Designing a minibinder against a Kibdelosporangium universal stress protein

The starting design was a 65-residue minibinder. Its first helix lay across a partly hydrophobic face of the target, a universal stress protein from Kibdelosporangium, and its second strand paired with a target strand. Every structure, gain, loss and neutral effect described here was computed rather than measured.

Target sequence: MTAQQRIIVVGVDGSPASRAALRWALDLAATQDFQVEAVAVQRRMPAFVPATSMALLPHGTFPETPPETRAERLHAVVEATGDHRAPVIELLVTGDPVRELTQLAGPGDLLVVGSHDAFTAATALLGSVTMGCLRHARCPVVIVPAERKRASHV

Starting binder sequence: EFELEPDALEILSKIFSSKTVEKILERAEELYEKSEGRSLPVEIEGDDGREYIVAINKNLIRRRR

Folding the sequences together gives this model.
């Protein structure tokens, strides 16, 4: 039957850390048999806005970025990130980032997320989404550090 | 003595050299006995000199017997 192809799920929020993670994943997929899924997760607007507060919102203004704009931003990040010899699937999802990412990355897959600066032995610099993914994923999770900007000259 | 699930081993071997994968497993074994959680966050220097955290769920590691 069809050969099994493993998926690299990458969380992308437009930050430098998430761009580094996506670049890392695409570089790996250029030489290995992975399918990359670039996933942007939008949190849903809390439903706790009271009716009296609705009158305070500017007419025609919504707290969420339009889906078209988010898709364009995700696509732009993917286009900017390098050679796409492997297939890249762009996904926009709504929900809790930890739940959505760890559901998309199943057993036999790989989950890749970015982090802040260079790591220390302590994990105090990891964000809540990254920590949640570490706790809940059923596949290996690789946390890619942001690029260092030391020692090198411009 | 521990070993990685075949899927996890294949994935990590595509990312890291065999020596680095062995180090990841050794570190995971050390964390396994001390960790109360299900996830083993292994700090490792890759062959490219970059620092990674590789989180491995305890279910991806099996005792060889």
């Amino acid at each position: 039957m069809t050969a099994q192809q493993r998926i690299i799920v990458v969380g992308v929020d437009g930050s430098p850390a998430s761009r580094a993670a996506l670049r890392w994943a695409l570089d790996l997929a250029a030489t290995q048999d992975f399918q990359v899924e670039a996933v942007a997760v939008q949190r849903r607007m809390p439903a706790f806005v009271p009716a009296t507060s609705m009158a305070l919102l500017p007419h025609g203004t919504f707290p969420e970025t339009p889906p078209e704009t988010r898709a364009e931003r995700l696509h732009a990040v993917v286009e900017a990130t390098g050679d796409h010899r492997a297939p890249v699937i762009e996904l926009l999802v709504t929900g809790d980032p930890v739940r959505e990412l760890t559901q998309l990355a199943g057993p036999g897959d790989l989950l890749v997320v970015g982090s802040h600066d260079a790591f220390t032995a302590a994990t105090a610099l990891l964000g809540s989404v990254t920590m949640g993914c570490l706790r809940h994923a059923r596949c290996p999770v690789v946390i890619v550090p942001a690029e260092r900007k030391r020692a090198s000259h411009v | 003595e521990f070993e990685l699930e075949p899927d996890a081993l294949e994935i990590l071997s595509k990312i890291f050299s065999s020596k680095t994968v062995e180090k990841i497993l050794e570190r995971a074994e050390e964390l396994y006995e001390k960790s109360e959680g299900r996830s083993l966050p292994v700090e490792i220097e890759g062959d490219d000199g970059r620092e990674y955290i590789v989180a491995i769920n305890k279910n991806l590691i099996r005792r060889r017997r």

In the binder's helix, Asp7 and Glu10 formed salt bridges with target Arg6, while Ile11, Leu12 and Ile15 covered a surface including target Trp24, Leu110 and Pro140. Binder Ile53 and Ala55 made backbone hydrogen bonds to target Ile143 and Val141. Each mutant was compared with the parent sequence, the best design up to that point.

The first mutant, Glu10Ile, Lys14Ile, Ser39Thr and Val54Asn, was expected to be a much weaker binder. No reliable pose emerged. Glu10Ile removed the charge that had paired with target Arg6, and Lys14 had rested against target Gln32 and Phe34, but no single substitution could be blamed.

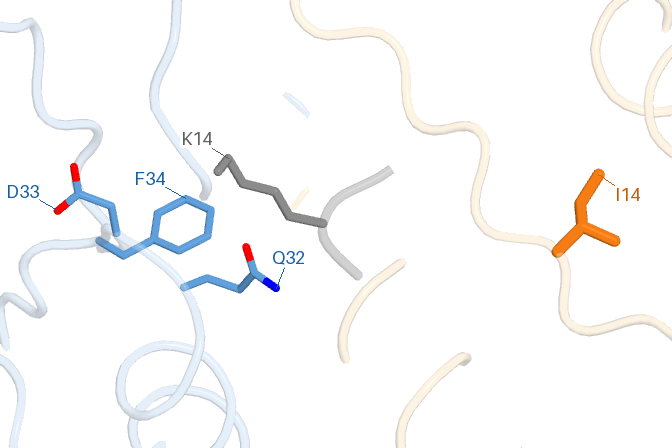
Lys14Ile overlaid on the parent pose near target Gln32, Asp33 and Phe34, with the old side chain gray, the new one orange and target residues blue. Only one of the repeated predictions is pictured each time, with dashes for its possible hydrogen bonds; the text counts only contacts that most of the models share.

With Glu10Asp, Ile11Ser, Val54Met and Ala55Tyr, the modelled interaction became far weaker. The pose was again uncertain. Serine may have been too small and polar to replace Ile11 against target Leu110, and tyrosine may have crowded the strand pairing where Ala55 met target Leu134.

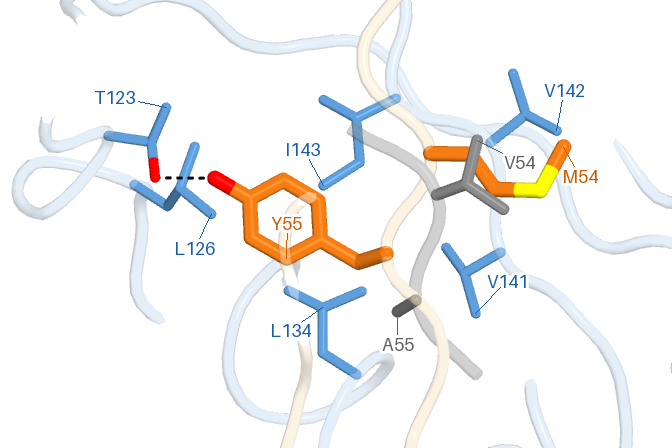
Ala55Tyr and Val54Met near target Leu134, Val141, Val142 and Ile143.

Ile15Ala was predicted to be advantageous. In the binder's helix, isoleucine had touched target Trp24, Leu28 and Leu110, whereas alanine reached only Trp24. However, binder Phe16 now met target Trp24 and Val142, and binder Ile11 reached target Pro140. The smaller side chain probably let its neighbours settle more snugly. This mutant became the parent sequence.

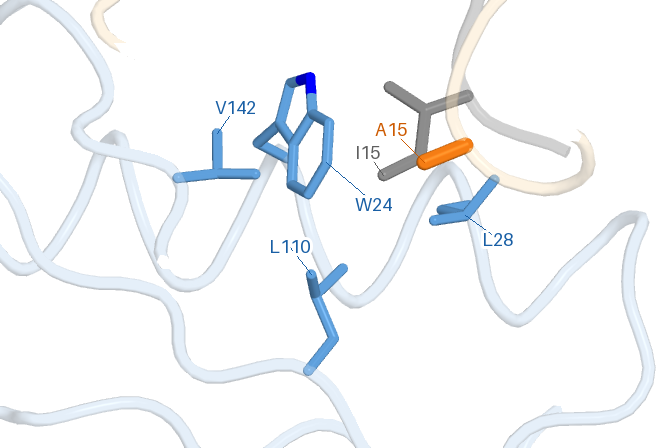
Ile15Ala near target Trp24, Leu28, Leu110 and Val142.

Together, Ile11Thr, Ser13Arg, Ser39Pro and Tyr52Phe were predicted to be harmful. Thr11 hydrogen-bonded to target Arg6 and Gly108 but gave up contact with Phe34 and Pro140, perhaps a poor trade. Pro39 and Phe52 lost hydrogen bonds to target Leu134 and Trp24, respectively, while Arg13 found no lasting partner.

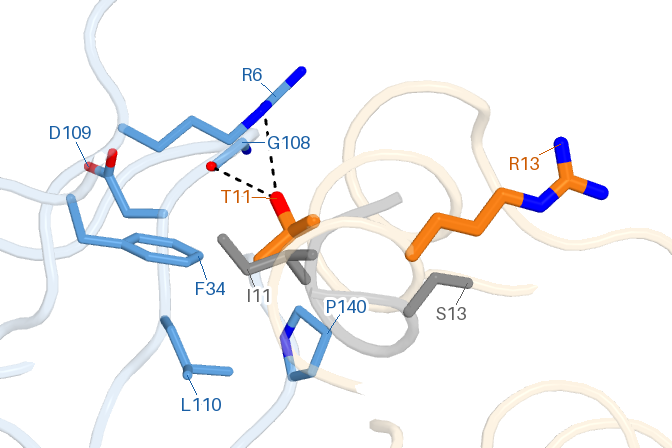
Ile11Thr and Ser13Arg, with target Arg6, Phe34, Gly108, Leu110 and Pro140.

The combination of Ile11Leu, Ala15Val, Asp48Tyr and Glu51Tyr was predicted to be severely damaging. Val15 regained target Leu28 and Tyr51 reached target Phe119, but binder Asp7 lost its salt bridge to target Arg6. The reshaped helix face may have fitted less well, although the contacts did not readily explain so large a drop.

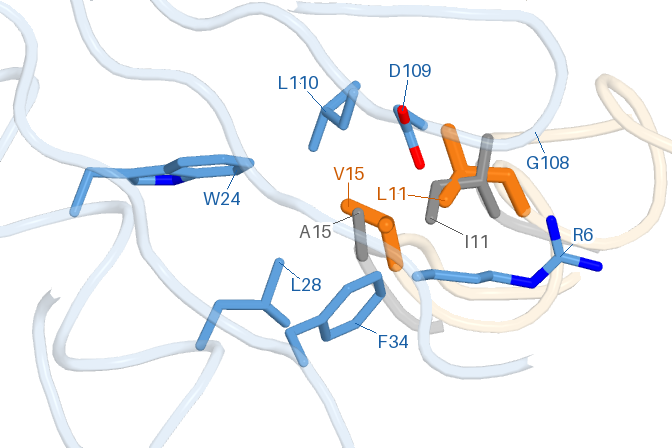
Ile11Leu and Ala15Val near target Arg6, Trp24, Leu28, Phe34 and Leu110.

Lys14Arg was predicted to be tolerated. Arginine kept the contact with target Phe34 and added a hydrogen bond to the backbone of Asp33, but lay near the positive charge of target Arg6. These effects may have cancelled, and the parent sequence was retained.

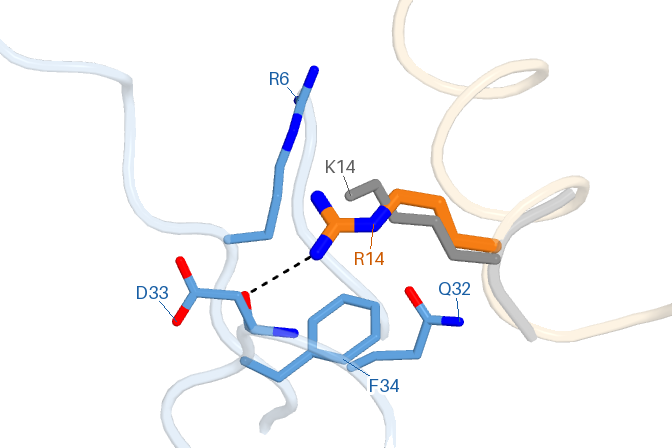
Lys14Arg among target Arg6, Gln32, Asp33 and Phe34.

Tyr52Phe alone weakened the modelled interaction. The ring, on the binder's second strand, still lay against target Trp24, Val144 and Pro145, but without its hydroxyl it could not hydrogen-bond to Trp24. That bond apparently mattered in this parent sequence.

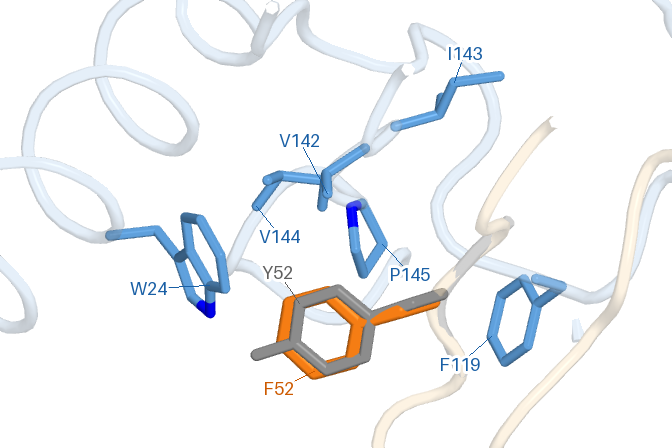
Tyr52Phe beside target Trp24, Val144 and Pro145.

Pro41Ser, in the binder's first strand, was predicted to be harmless. Serine touched target Thr123 as proline had, while binder Asn57 replaced Ser39 in hydrogen-bonding to the backbone of target Leu134. With no net gain, the substitution was not kept.

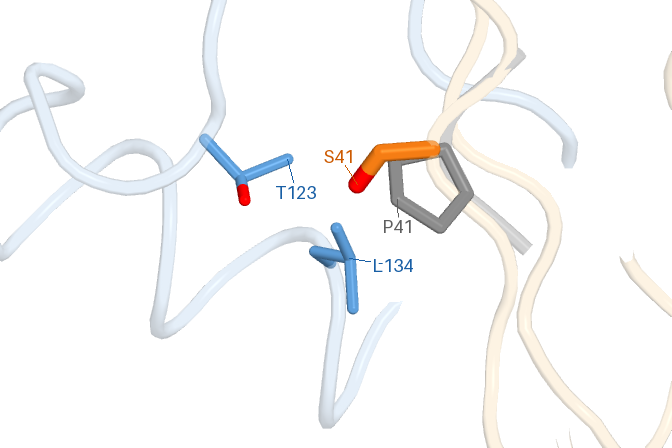
Pro41Ser near target Thr123 and Leu134.

The mutant carrying Lys14Arg, Glu51Arg, Tyr52Phe and Asn59Arg was expected to be a stronger binder. Arg59, in a binder loop, lay against target Arg138, where asparagine had made no lasting contact. Arg51 only grazed target Pro145, Arg14 again bonded to target Asp33, and Phe52 again lost the bond to target Trp24. Since Lys14Arg alone had been neutral and Tyr52Phe unfavorable, the gain plausibly came from the other substitutions or from the combination. All four entered the parent sequence.

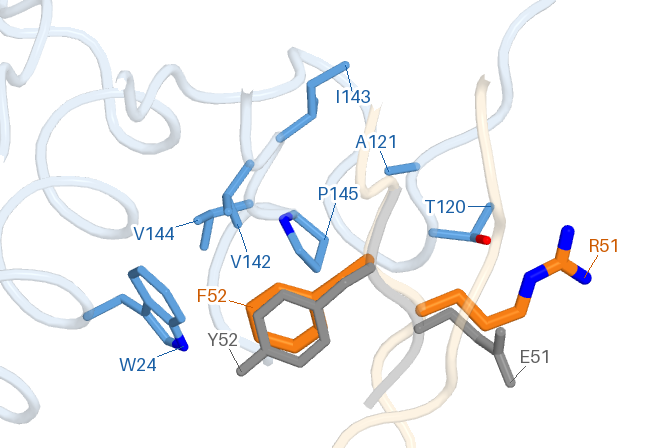
Tyr52Phe and Glu51Arg near target Trp24, Val144 and Pro145.

Leu12Pro, Arg14Gln, Arg50Met and Arg59Leu were jointly predicted to be very harmful. The binder could not be placed with confidence. Proline lacks the backbone NH that a helix needs, so it may have distorted the segment where Leu12 covered target Pro140. The arginines touching target Phe34 and Arg138 were also replaced.

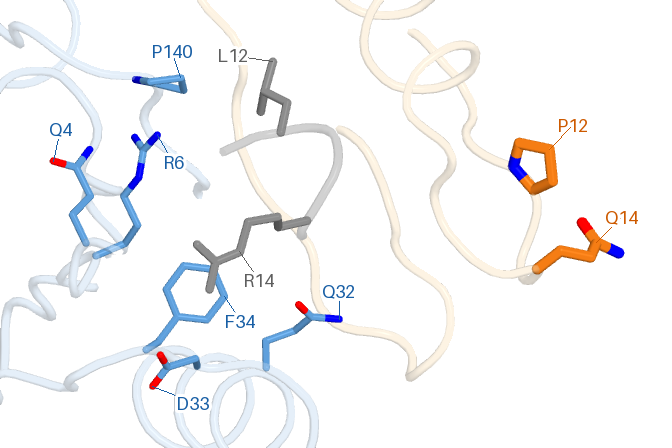
Arg14Gln and Leu12Pro overlaid on the parent pose near target Arg6, Asp33, Phe34 and Pro140.

After Ala8Leu, Phe16His, Phe52Leu and Ile53Phe, the modelled interaction was much weaker. No dependable pose remained. Larger side chains may have crowded target Pro140 at binder position 8, or target Leu126 and Ile143 at position 53. Histidine was also a more polar partner than Phe16 for target Trp24 and Val142.

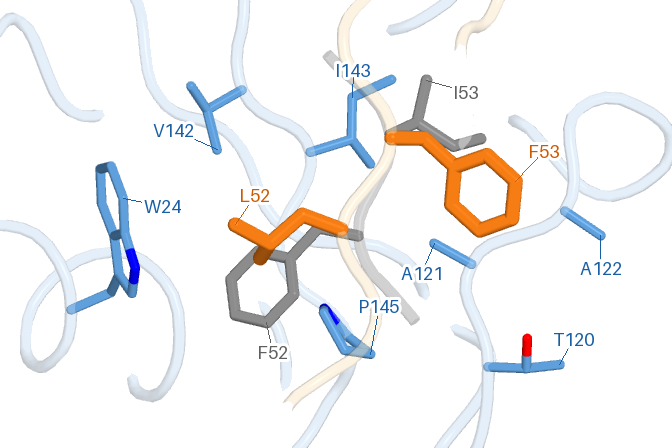
Ile53Phe and Phe52Leu overlaid on the parent pose near target Trp24, Ala121, Val142 and Ile143.

Asp7Leu left the modelled interaction about the same. Early in the binder's helix, leucine gave up the salt bridge to target Arg6 but lay against target Pro107 and Gly108, which perhaps compensated. The parent sequence kept aspartate.

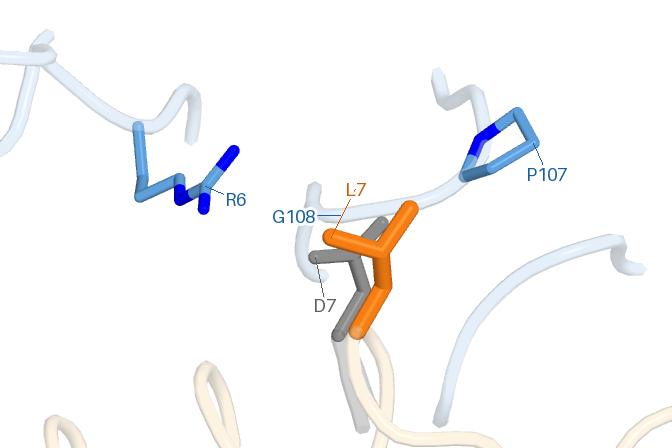
Asp7Leu near target Arg6, Pro107 and Gly108.

Arg38His, Ser39Gly, Glu43Arg and Phe52Leu were predicted to be tolerated as a group. His38 still touched target Arg135, Gly39 largely withdrew from target Leu134, and Arg43 met target Ala121. Leu52 covered target Trp24, Val142 and Val144, suggesting that an aromatic ring was not essential there. None was carried forward.

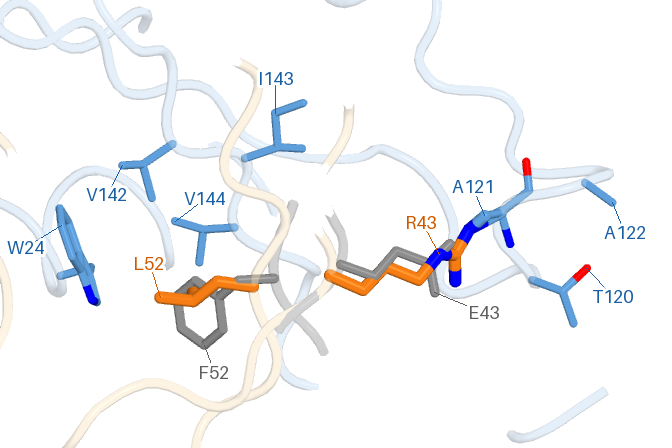
Phe52Leu and Glu43Arg near target Trp24, Ala121, Val142 and Val144.

Ala8Glu was predicted to be damaging. Glutamate stayed against target Pro140 and hydrogen-bonded to the backbone of Gly108, but binder Asp7 lost target Gly108 and binder Leu60 lost target Pro140. A long, charged side chain seemed to disturb a spot that suited alanine.

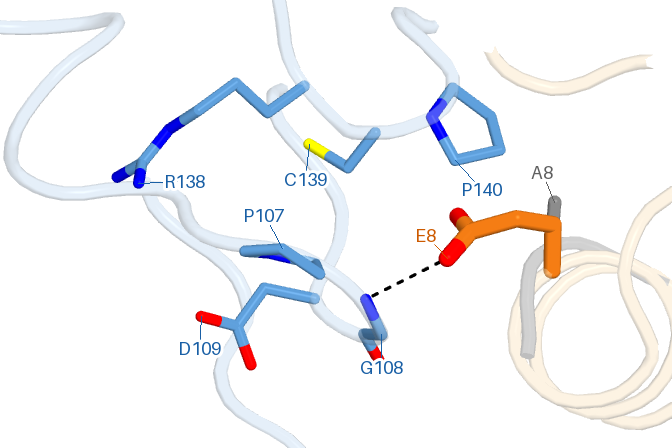
Ala8Glu near target Gly108 and Pro140.

The Leu60Tyr mutant was expected to be a far weaker binder. Leucine, in a binder loop, had covered target Cys139 and Pro140. Tyrosine hydrogen-bonded to the backbone of target Arg138 and Cys139 but left Pro140, and binder Asn57 lost its bond to target Leu134. The new polar contacts apparently could not replace the compact hydrophobic fit.

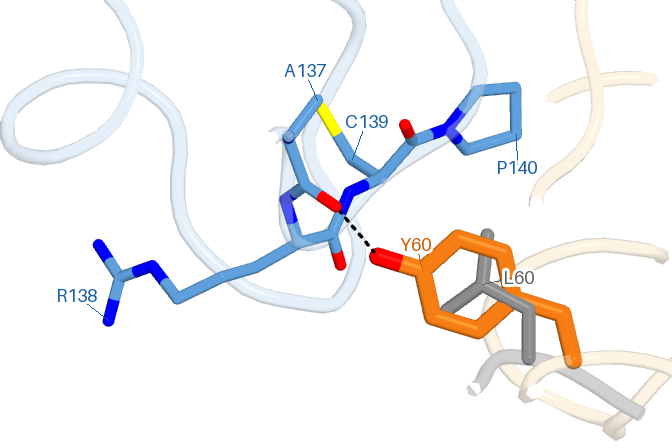
Leu60Tyr beside target Arg138, Cys139 and Pro140.

Ile56Leu, in the binder's second strand, was predicted to be harmless. Leucine reached target Pro140, where isoleucine had no persistent contact, but this brought no clear benefit and was not adopted.

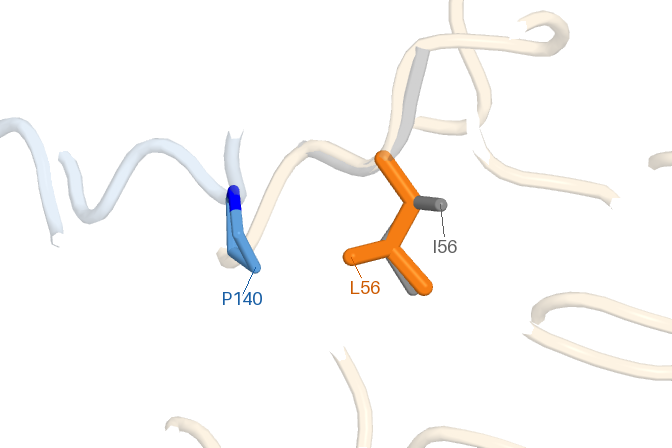
Ile56Leu beside target Pro140.

With Phe52Gln, the modelled interaction was essentially unchanged. Glutamine restored a hydrogen bond to target Trp24 and touched Val142 instead of Val144, while binder Arg14 lost its bond to target Asp33. Hydrogen bonding may have offset the missing ring, and the parent sequence kept phenylalanine.

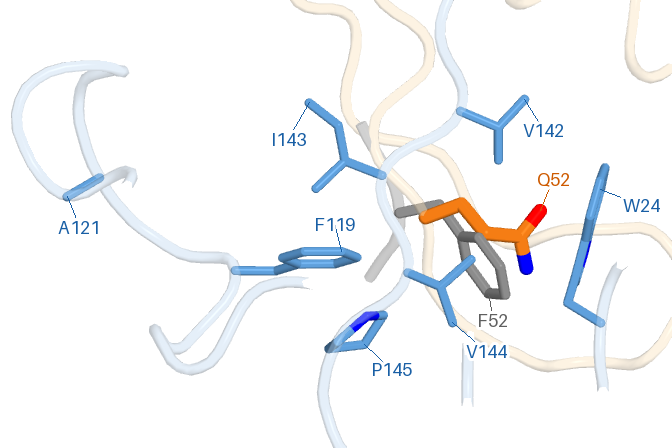
Phe52Gln near target Trp24, Val142 and Val144.

Ile11Thr, Lys34Glu, Ser39Pro and Arg51Pro together were predicted to be harmful. Thr11 again exchanged contact with target Phe34 and Pro140 for hydrogen bonds, and binder Phe16 lost target Val142. Pro39 still touched target Leu134, while Glu34 and Pro51 made little or no contact. Poorer helix packing was one plausible cause, though the prolines could also have strained the binder's strands.

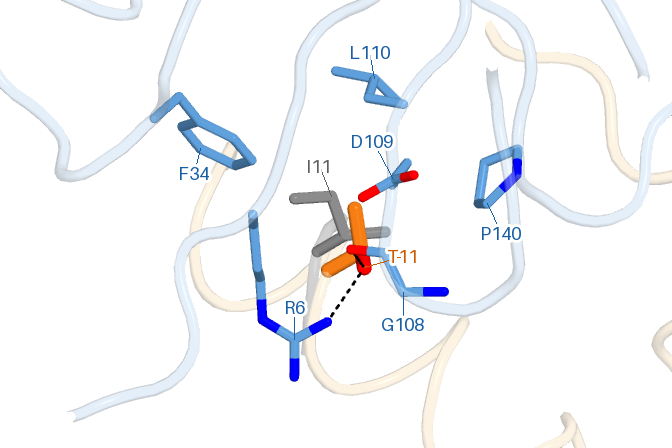
Ile11Thr near target Arg6, Phe34, Gly108, Leu110 and Pro140.

The best design overall carried Lys14Arg, Ile15Ala, Glu51Arg, Tyr52Phe and Asn59Arg. It had a confidently modelled interface and was expected to be a stronger binder than the starting design.

Final binder sequence: EFELEPDALEILSRAFSSKTVEKILERAEELYEKSEGRSLPVEIEGDDGRRFIVAINKRLIRRRR

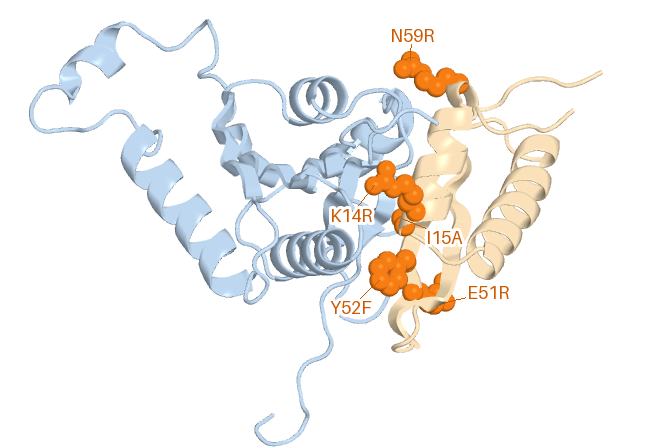
The final complex, with the target pale blue, the binder pale orange and side chains that differ from the start as orange spheres.

The predictions favored a binder that paired Ile53 and Ala55 with the target strand at Ile143 and Val141, and surrounded target Pro140 with the nonpolar Ala8, Ile11, Leu12 and Leu60. They favored a small residue at binder position 15, apparently leaving room for Phe16 against target Trp24 and Val142. Binder position 52 accepted hydrophobic or hydrogen-bonding side chains, depending on the surrounding sequence. Binder Asp7 and Glu10 complemented target Arg6, although Asp7 was replaceable, and Arg59 belonged to a favorable combination.

The clearest substitutions to avoid were glutamate at binder position 8 and tyrosine at position 60. Polar residues at 11, proline at 12 and bulky rings at 53 or 55 were also suspect, though tested only alongside other substitutions. Around target Pro140, the predictions favored close hydrophobic fit over added hydrogen bonds.